Client: How does a small helical binder grip a long, greasy surface, rich in phenylalanine and leucine, with few polar groups to steer it? The target is a Vps52 C-terminal domain-containing protein from Strongyloidea.

Target sequence: MQMHNDSVKALDVKRMQTAIDTRPHYIVRRYAELTCAFLVVTESSGREVGQKMEAILESCEDAVEQLLLRMSATLPSTRDRLVFLINNYDLTLTIIDERVVQDSRIHSIIHELEQKAIGEFVEATLQPHFSPLLSFVSECEPLVQQGHTHLLVRYNGEYILVIFFCLLTRFFGQAWTKWSPP

Starting minibinder: MDRLERFFRKHKRKFEERIRELERRRAEDGSLDVDIELRIAKAAAKLFERIYVFLKLLQRARRRRRRR

Modelled complex:
């Protein structure tokens, strides 16, 4: 069965649908279940059949990823887009981890996508609040590595400390550090 | 600059307490939202420590320049 084509066609036909509001995890669940079934079959298959099945799984994964990216683009903020992607990758990995013991290339691909998206989310969460301090760090790091610590006097340490104090007070007193999906 | 060290120790303890609480919650709940909060707290703590190190180095560099 070509899940790739069927899933894309179903979404295109039902684009007027509330599926985005009902969460594309339903499609992701079906993909994860298909993946689990294919992995069981490839475990007992010969090398030639296993290669063909793996190619099918990778084609389906690519199609699902493109669909998720397209759906995420309808969301209003970078934060929301990353939350959507992370939730869907995590659901897929959870289903595979529950049902399949064997290592797989598909699991590794989705795991890496999730880790990248989480890293981007952490950066996006921190950058608006810590941007001046991130600049300070990025400029000081090479000076220290090159042994030019005497040049650090060019920075206003008192200004940096004031910013540092203000941002930490906000960090510990603000809800922006919390993950709050709808 | 005794103030800088006190400031650092206070907030390092706050990060450690926050991280321990989140690690406990992750062990109990395992939810994605706790894991994400934990990663944010760890990233912020790491940035905090790097900034402290550079501020200390800056302080030392200024002391050297003043000594004639």
């Amino acid at each position: 069965m070509q899940m790739h084509n069927d899933s894309v066609k179903a979404l295109d036909v039902k684009r007027m649908q509330t599926a985005i509001d009902t969460r594309p995890h339903y499609i992701v669940r079906r993909y994860a279940e298909l993946t689990c079934a294919f992995l069981v079959v490839t475990e007992s298959s010969g090398r030639e059949v296993g290669q063909k099945m793996e190619a099918i799984l990778e084609s389906c994964e690519d199609a699902v990823e493109q669909l998720l990216l397209r759906m995420s683009a309808t969301l209003p903020s970078t934060r929301d887009r990353l939350v959507f992607l992370i939730n869907n990758y995590d659901l897929t990995l959870t289903i595979i981890d529950e049902r399949v013991v064997q290592d797989s290339r598909i699991h590794s691909i989705i795991h890496e996508l999730e880790q990248k998206a989480i890293g981007e989310f952490v950066e996006a969460t921190l950058q608006p609040h810590f941007s001046p301090l991130l600049s300070f760090v990025s400029e000081c790091e090479p000076l220290v590595q090159q042994g030019h610590t005497h040049l650090l006097v060019r920075y206003n340490g008192e200004y940096i400390l004031v910013i540092f104090f203000c941002l930490l007070t906000r960090f510990f007193g603000q809800a922006w550090t919390k993950w709050s999906p709808p | 600059m005794d103030r800088l060290e006190r400031f650092f120790r206070k907030h390092k303890r706050k990060f450690e307490e926050r991280i321990r609480e989140l690690e406990r919650r992750r062990a109990e709940d395992g939810s994605l939202d706790v894991d994400i909060e934990l990663r944010i707290a760890k990233a912020a703590a790491k940035l905090f420590e790097r900034i402290y190190v550079f501020l200390k180095l800056l302080q030392r560099a200024r002391r050297r320049r003043r000594r004639r």

Consultant: It has to rely largely on shape, fitting side chains from its two helices between the target's. The structures, and whether each change helps or hurts, come from computation and have no experimental confirmation.

Client: Take L32S with I40H. Binder Leu32 touches target Ile86 and Asp90, while Ile40 meets target Val122, Thr125 and Thr177.

Consultant: This variant comes out far behind the start in the prediction. It has no reliable placement, so its contacts are unknown. Making two hydrophobic positions polar may loosen this end of the second helix.

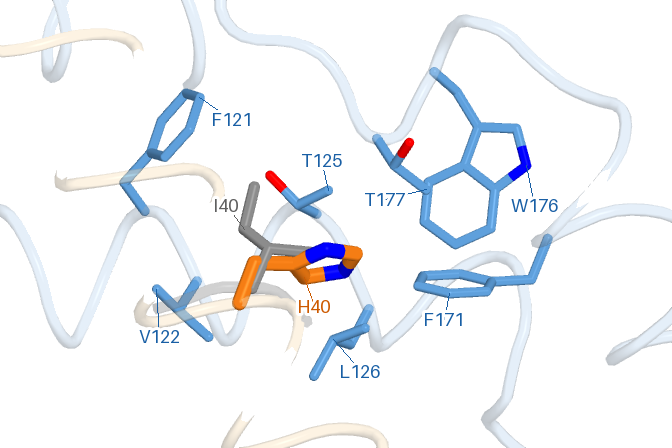
I40H overlaid on the starting pose near target Val122, Thr125 and Thr177, with the old side chain gray, the new one orange and target residues blue. Each close-up shows one of several predicted models, with close polar atoms joined by dashes; the text goes by what most predictions agree on, which may be fewer bonds.

Client: What about F54Y with R62N? Phe54 lies against target Phe136, Val137, Cys140, Glu141 and Val144. Arg62 hydrogen-bonds to the target backbone at Val153 and Tyr155.

Consultant: The pair is predicted to improve binding and becomes the working design. Tyr54 keeps those neighbours, Asn62 only grazes Val153, and binder Arg3 and Leu4 gain contacts. A hydroxyl may suit the partly polar surroundings of Glu141, but neither change can be credited alone.

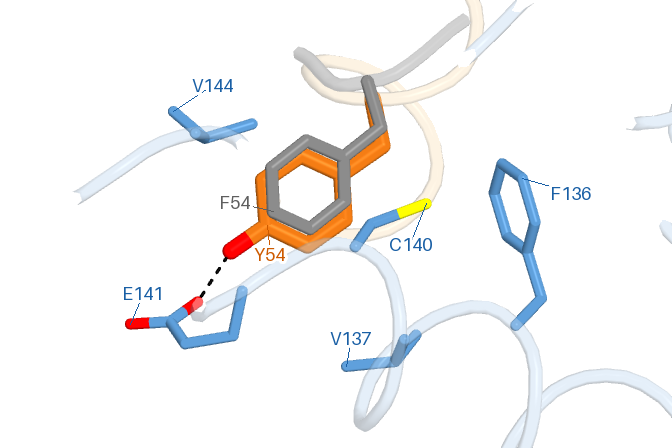
F54Y beside target Phe136, Val137, Cys140, Glu141 and Val144.

Client: And F7R? Phe7, on the first helix, rests on target Phe164, Phe165 and Leu168.

Consultant: It is strongly favored by the calculation and is carried forward. Arg7 keeps only Phe165, while binder Phe8 takes up Phe164 and Leu168. Removing one ring probably lets its neighbour settle onto that patch.

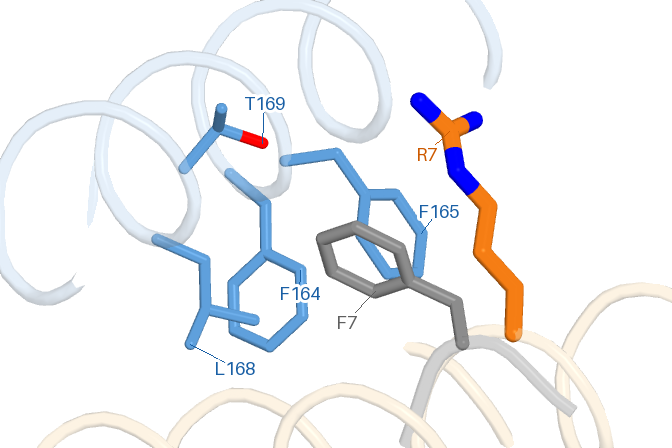
F7R near target Phe164, Phe165 and Leu168.

Client: What does R18K do? Arg18 has no steady partner on the target.

Consultant: It is predicted to bind worse than the working design. Lys18 has no steady partner either. Binder Ala44, Leu47 and Leu58 lose some packing, but the local contacts don't explain why.

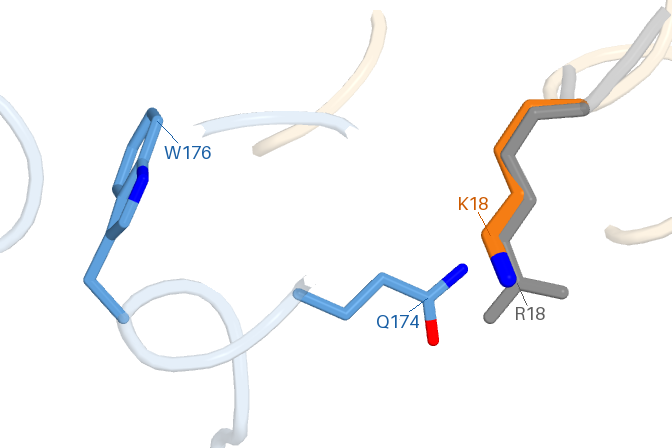
R18K near target Gln174 and Trp176.

Client: Consider L55F with R64L. Leu55 nestles among target Phe136, Ile160, Leu161 and Phe164, and Arg64 just brushes target Thr149.

Consultant: Together they are predicted to weaken binding greatly. Phe55 touches target Gly157 and Leu161, giving up the other partners, and Leu64 makes no lasting contact. The ring may fit poorly where leucine sat, though its effect isn't isolated.

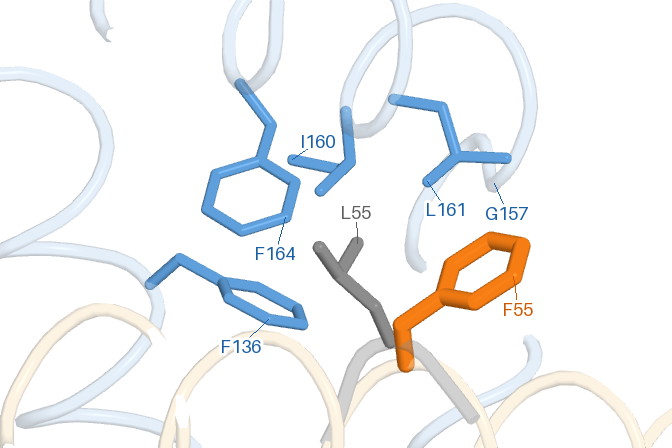
L55F among target Phe136, Gly157, Ile160, Leu161 and Phe164.

Client: And R39Q? Arg39 hydrogen-bonds to target Gln115 and leans on Ile118.

Consultant: The prediction is essentially level, so the working design keeps arginine. Gln39 retains Ile118 without the hydrogen bond, suggesting that bond adds little.

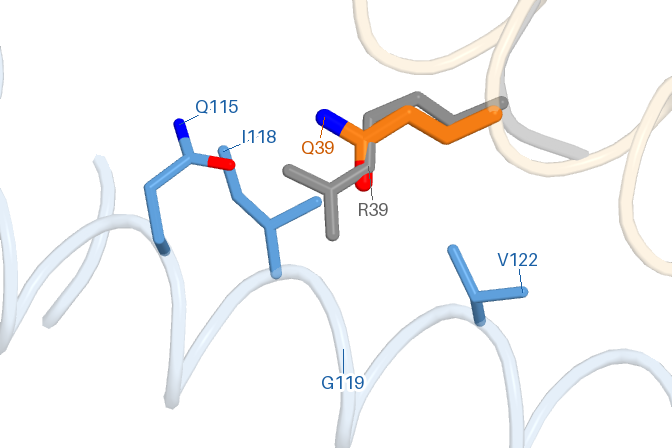
R39Q beside target Gln115 and Ile118.

Client: How about L47F with F48P? Leu47 touches target Leu126, Phe130 and Leu134. Phe48 sits among target Phe130, Phe164, Leu167, Leu168, Phe171 and Phe172.

Consultant: The calculation heavily disfavors this variant. Phe47 keeps only Leu134, and Pro48 only Phe164 and Leu168. Proline removes a central ring and lacks the backbone NH that supports a helix, making it a plausible cause, although Phe47 may contribute.

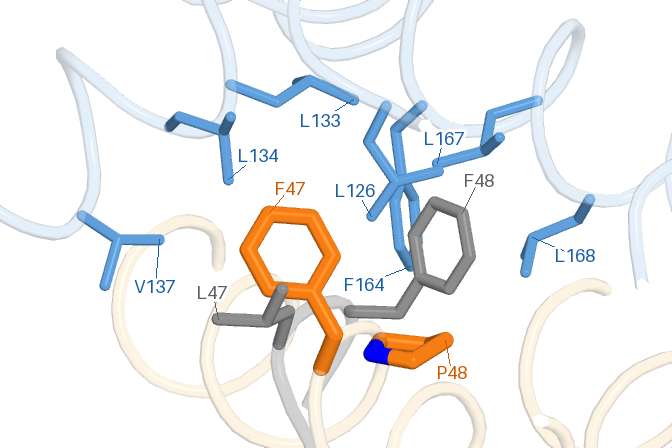
F48P and L47F near target Leu126, Leu134, Phe164 and Leu168.

Client: What of F8H with A44L? Phe8 covers target Phe164, Phe165 and Leu168, while Ala44 faces target Leu126, Phe130 and Phe171.

Consultant: The pair comes out behind in the prediction. His8 has no stable contact. Leu44 adds target Phe172, but binder Phe48 loses Phe130. Lost hydrophobic packing at position 8, crowding at 44, or both could be responsible.

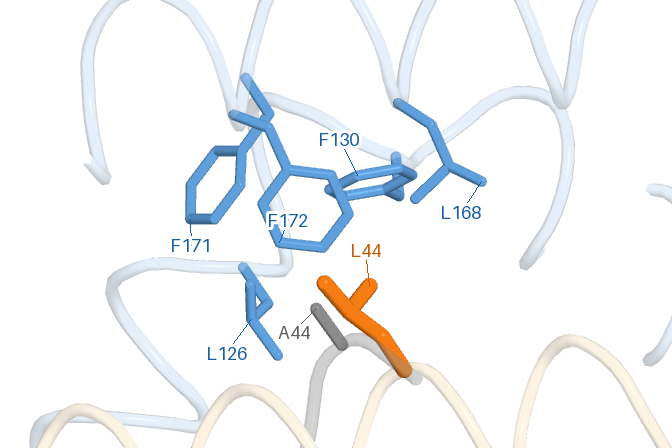
A44L among target Leu126, Phe130, Phe171 and Phe172.

Client: And R7W? Arg7 currently touches target Phe165.

Consultant: It is predicted to bind far worse. Trp7 spreads over target Phe164, Phe165 and Leu168, while binder Phe8 loses Phe164 and Leu168. As with the original phenylalanine, a ring here seems to compete with Phe8.

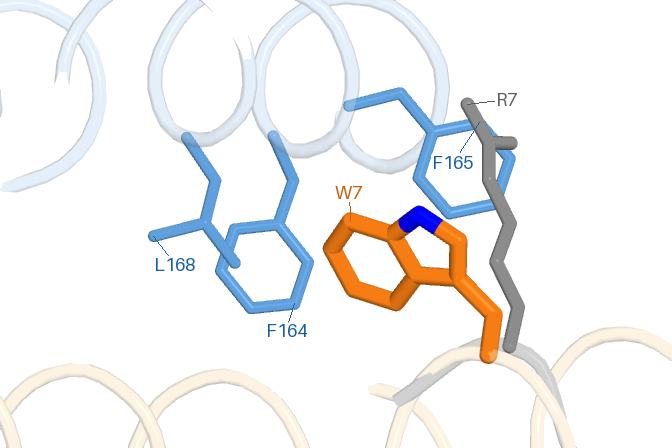
R7W against target Phe164, Phe165 and Leu168.

Client: Take E37R with L55M. Glu37 has no regular contact, and Leu55 meets target Phe136, Ile160, Leu161 and Phe164.

Consultant: These changes are predicted to impair binding severely. Arg37 gains a hydrogen bond to the backbone of target Thr177, but Met55 loses Phe136, as Phe55 did. Leucine's branched shape may matter, though both replacements come paired with another change.

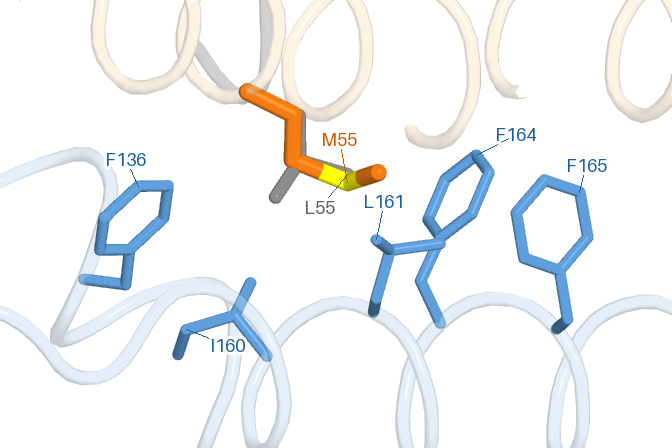
L55M among target Phe136, Ile160, Leu161 and Phe164.

Client: What about I40R with Y52T? Ile40 now contacts target Val122 and Trp176, and Tyr52 lies on target Phe164.

Consultant: This variant falls far behind in the prediction, with no trustworthy bound arrangement to inspect. Charge in a hydrophobic spot may be costly, consistent with the variant containing His40, but losing the Tyr52 ring could also matter.

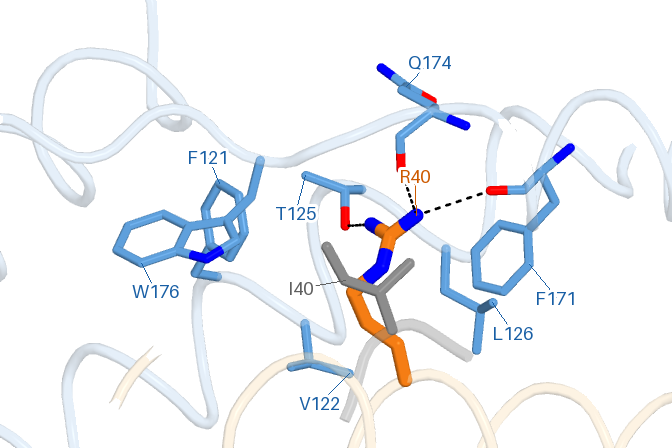
I40R near target Val122, Thr125 and Trp176.

Client: And F48R alone? Phe48 reaches the target cluster that includes Phe130, Phe164, Leu168 and Phe171.

Consultant: It is strongly disfavored by the calculation. Arg48 holds only Phe164 and Leu168, as proline did. This single change suggests that the cluster needs a broad nonpolar ring and accommodates charge poorly.

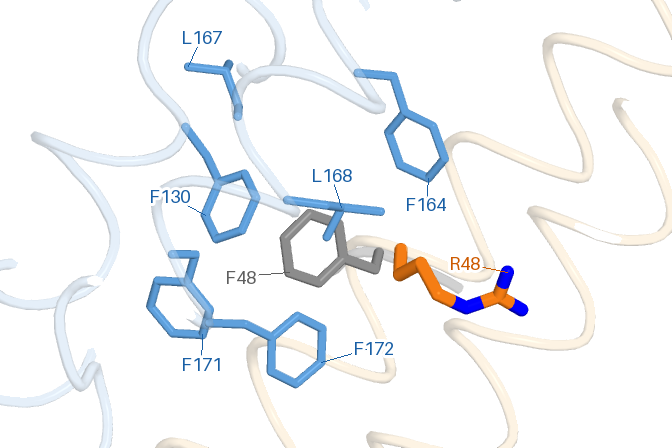
F48R among target Phe130, Phe164, Leu168 and Phe171.

Client: What happens with A45I? Ala45 is only just within reach of target Phe172.

Consultant: Predicted binding is about unchanged, and alanine stays. Ile45 finds no consistent partner, so its extra bulk probably points away from the interface.

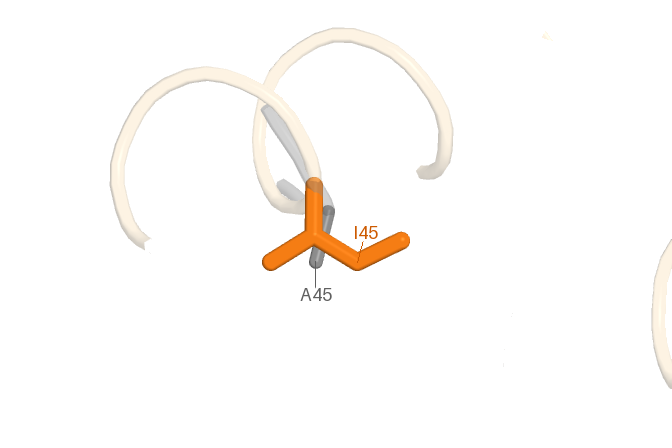
A45I, with no target residue close enough to draw.

Client: And A43F? Ala43 lightly skims target Val122 and Leu126.

Consultant: That is predicted to weaken binding sharply. Phe43 presses against Leu126, while binder Leu47 loses that contact, and binder Ala44 and Tyr52 lose target Phe130 and Phe164 respectively. The ring may wedge the helix out of position.

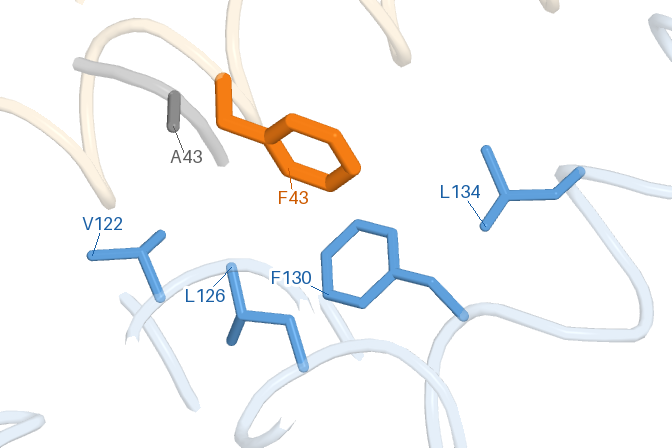
A43F near target Val122, Leu126 and Phe130.

Client: Consider R39E with L47Q. Arg39 engages target Gln115 and Ile118, and Leu47 touches target Leu126, Phe130 and Leu134.

Consultant: The pair comes out ahead in the prediction and joins the working design. Glu39 keeps only Ile118, and Gln47 only Phe130, so contacts don't explain the gain. Glutamate might ease repulsion within this very positive binder, but neither change is isolated.

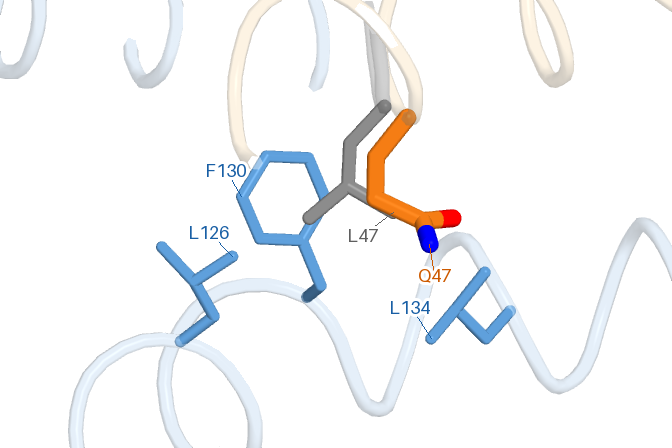
L47Q beside target Leu126, Phe130 and Leu134.

Client: What about L58F? Leu58 sits against target Phe136, Leu152 and Gly157.

Consultant: It is predicted to bind worse. Phe58 keeps Leu152 and Gly157 and adds target Val153 and Glu158, but both it and binder Tyr54 lose Phe136. The larger side chain may disturb the packing around that ring.

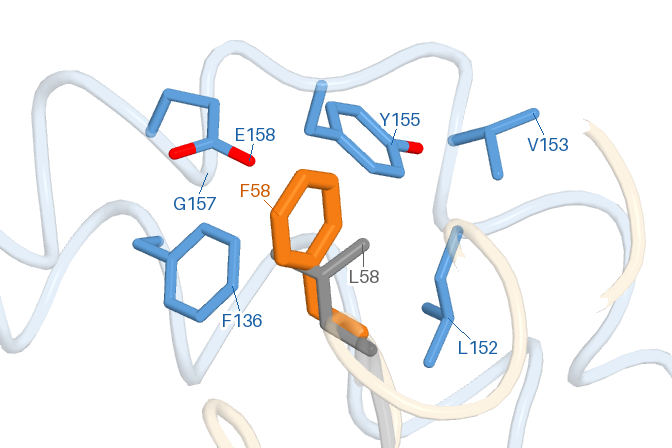
L58F among target Phe136, Leu152, Val153, Gly157 and Glu158.

Client: Which design is best overall, and what does this target want?

Consultant: The one carrying F7R, R39E, L47Q, F54Y and R62N. It is predicted to bind far better than the start, with a confidently modelled interface.

Final sequence: MDRLERRFRKHKRKFEERIRELERRRAEDGSLDVDIELEIAKAAAKQFERIYVYLKLLQRANRRRRRR

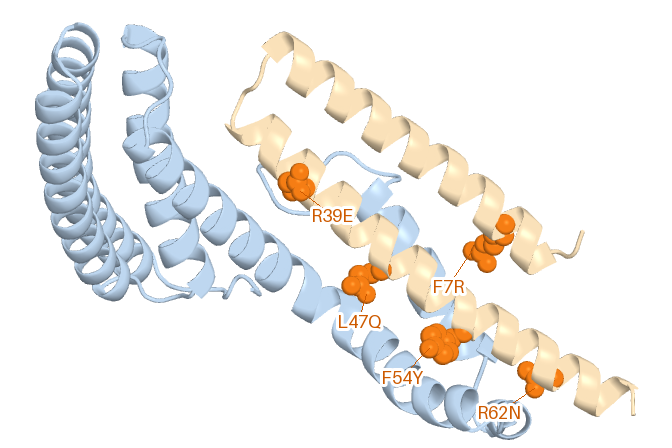
The final complex, with the target pale blue, the binder pale orange and side chains that differ from the start as orange spheres.

Consultant: The predictions favor a closely fitted hydrophobic stripe along the binder's second helix. Phe48 fills the target's aromatic cluster, flanked by branched Ile36, Ile40, Ile51, Leu55 and Leu58, with small alanines at 43 and 44. Binder Tyr54 lies beside target Glu141, which forms a salt bridge with binder Arg50. On the first helix, they favor Phe8 against target Phe164 and Leu168, with flexible, polar Arg7 beside it. Binder positions 39 and 47 accept polar side chains.

The calculations argue against aromatic rings at binder positions 7, 43 and 58, charge at 48 and, for unclear reasons, lysine at 18. Paired changes also caution against polar residues at 8 or 40, proline at 48 and replacing Leu55. Even on this greasy surface, the predictions reward fit more than added hydrophobic bulk.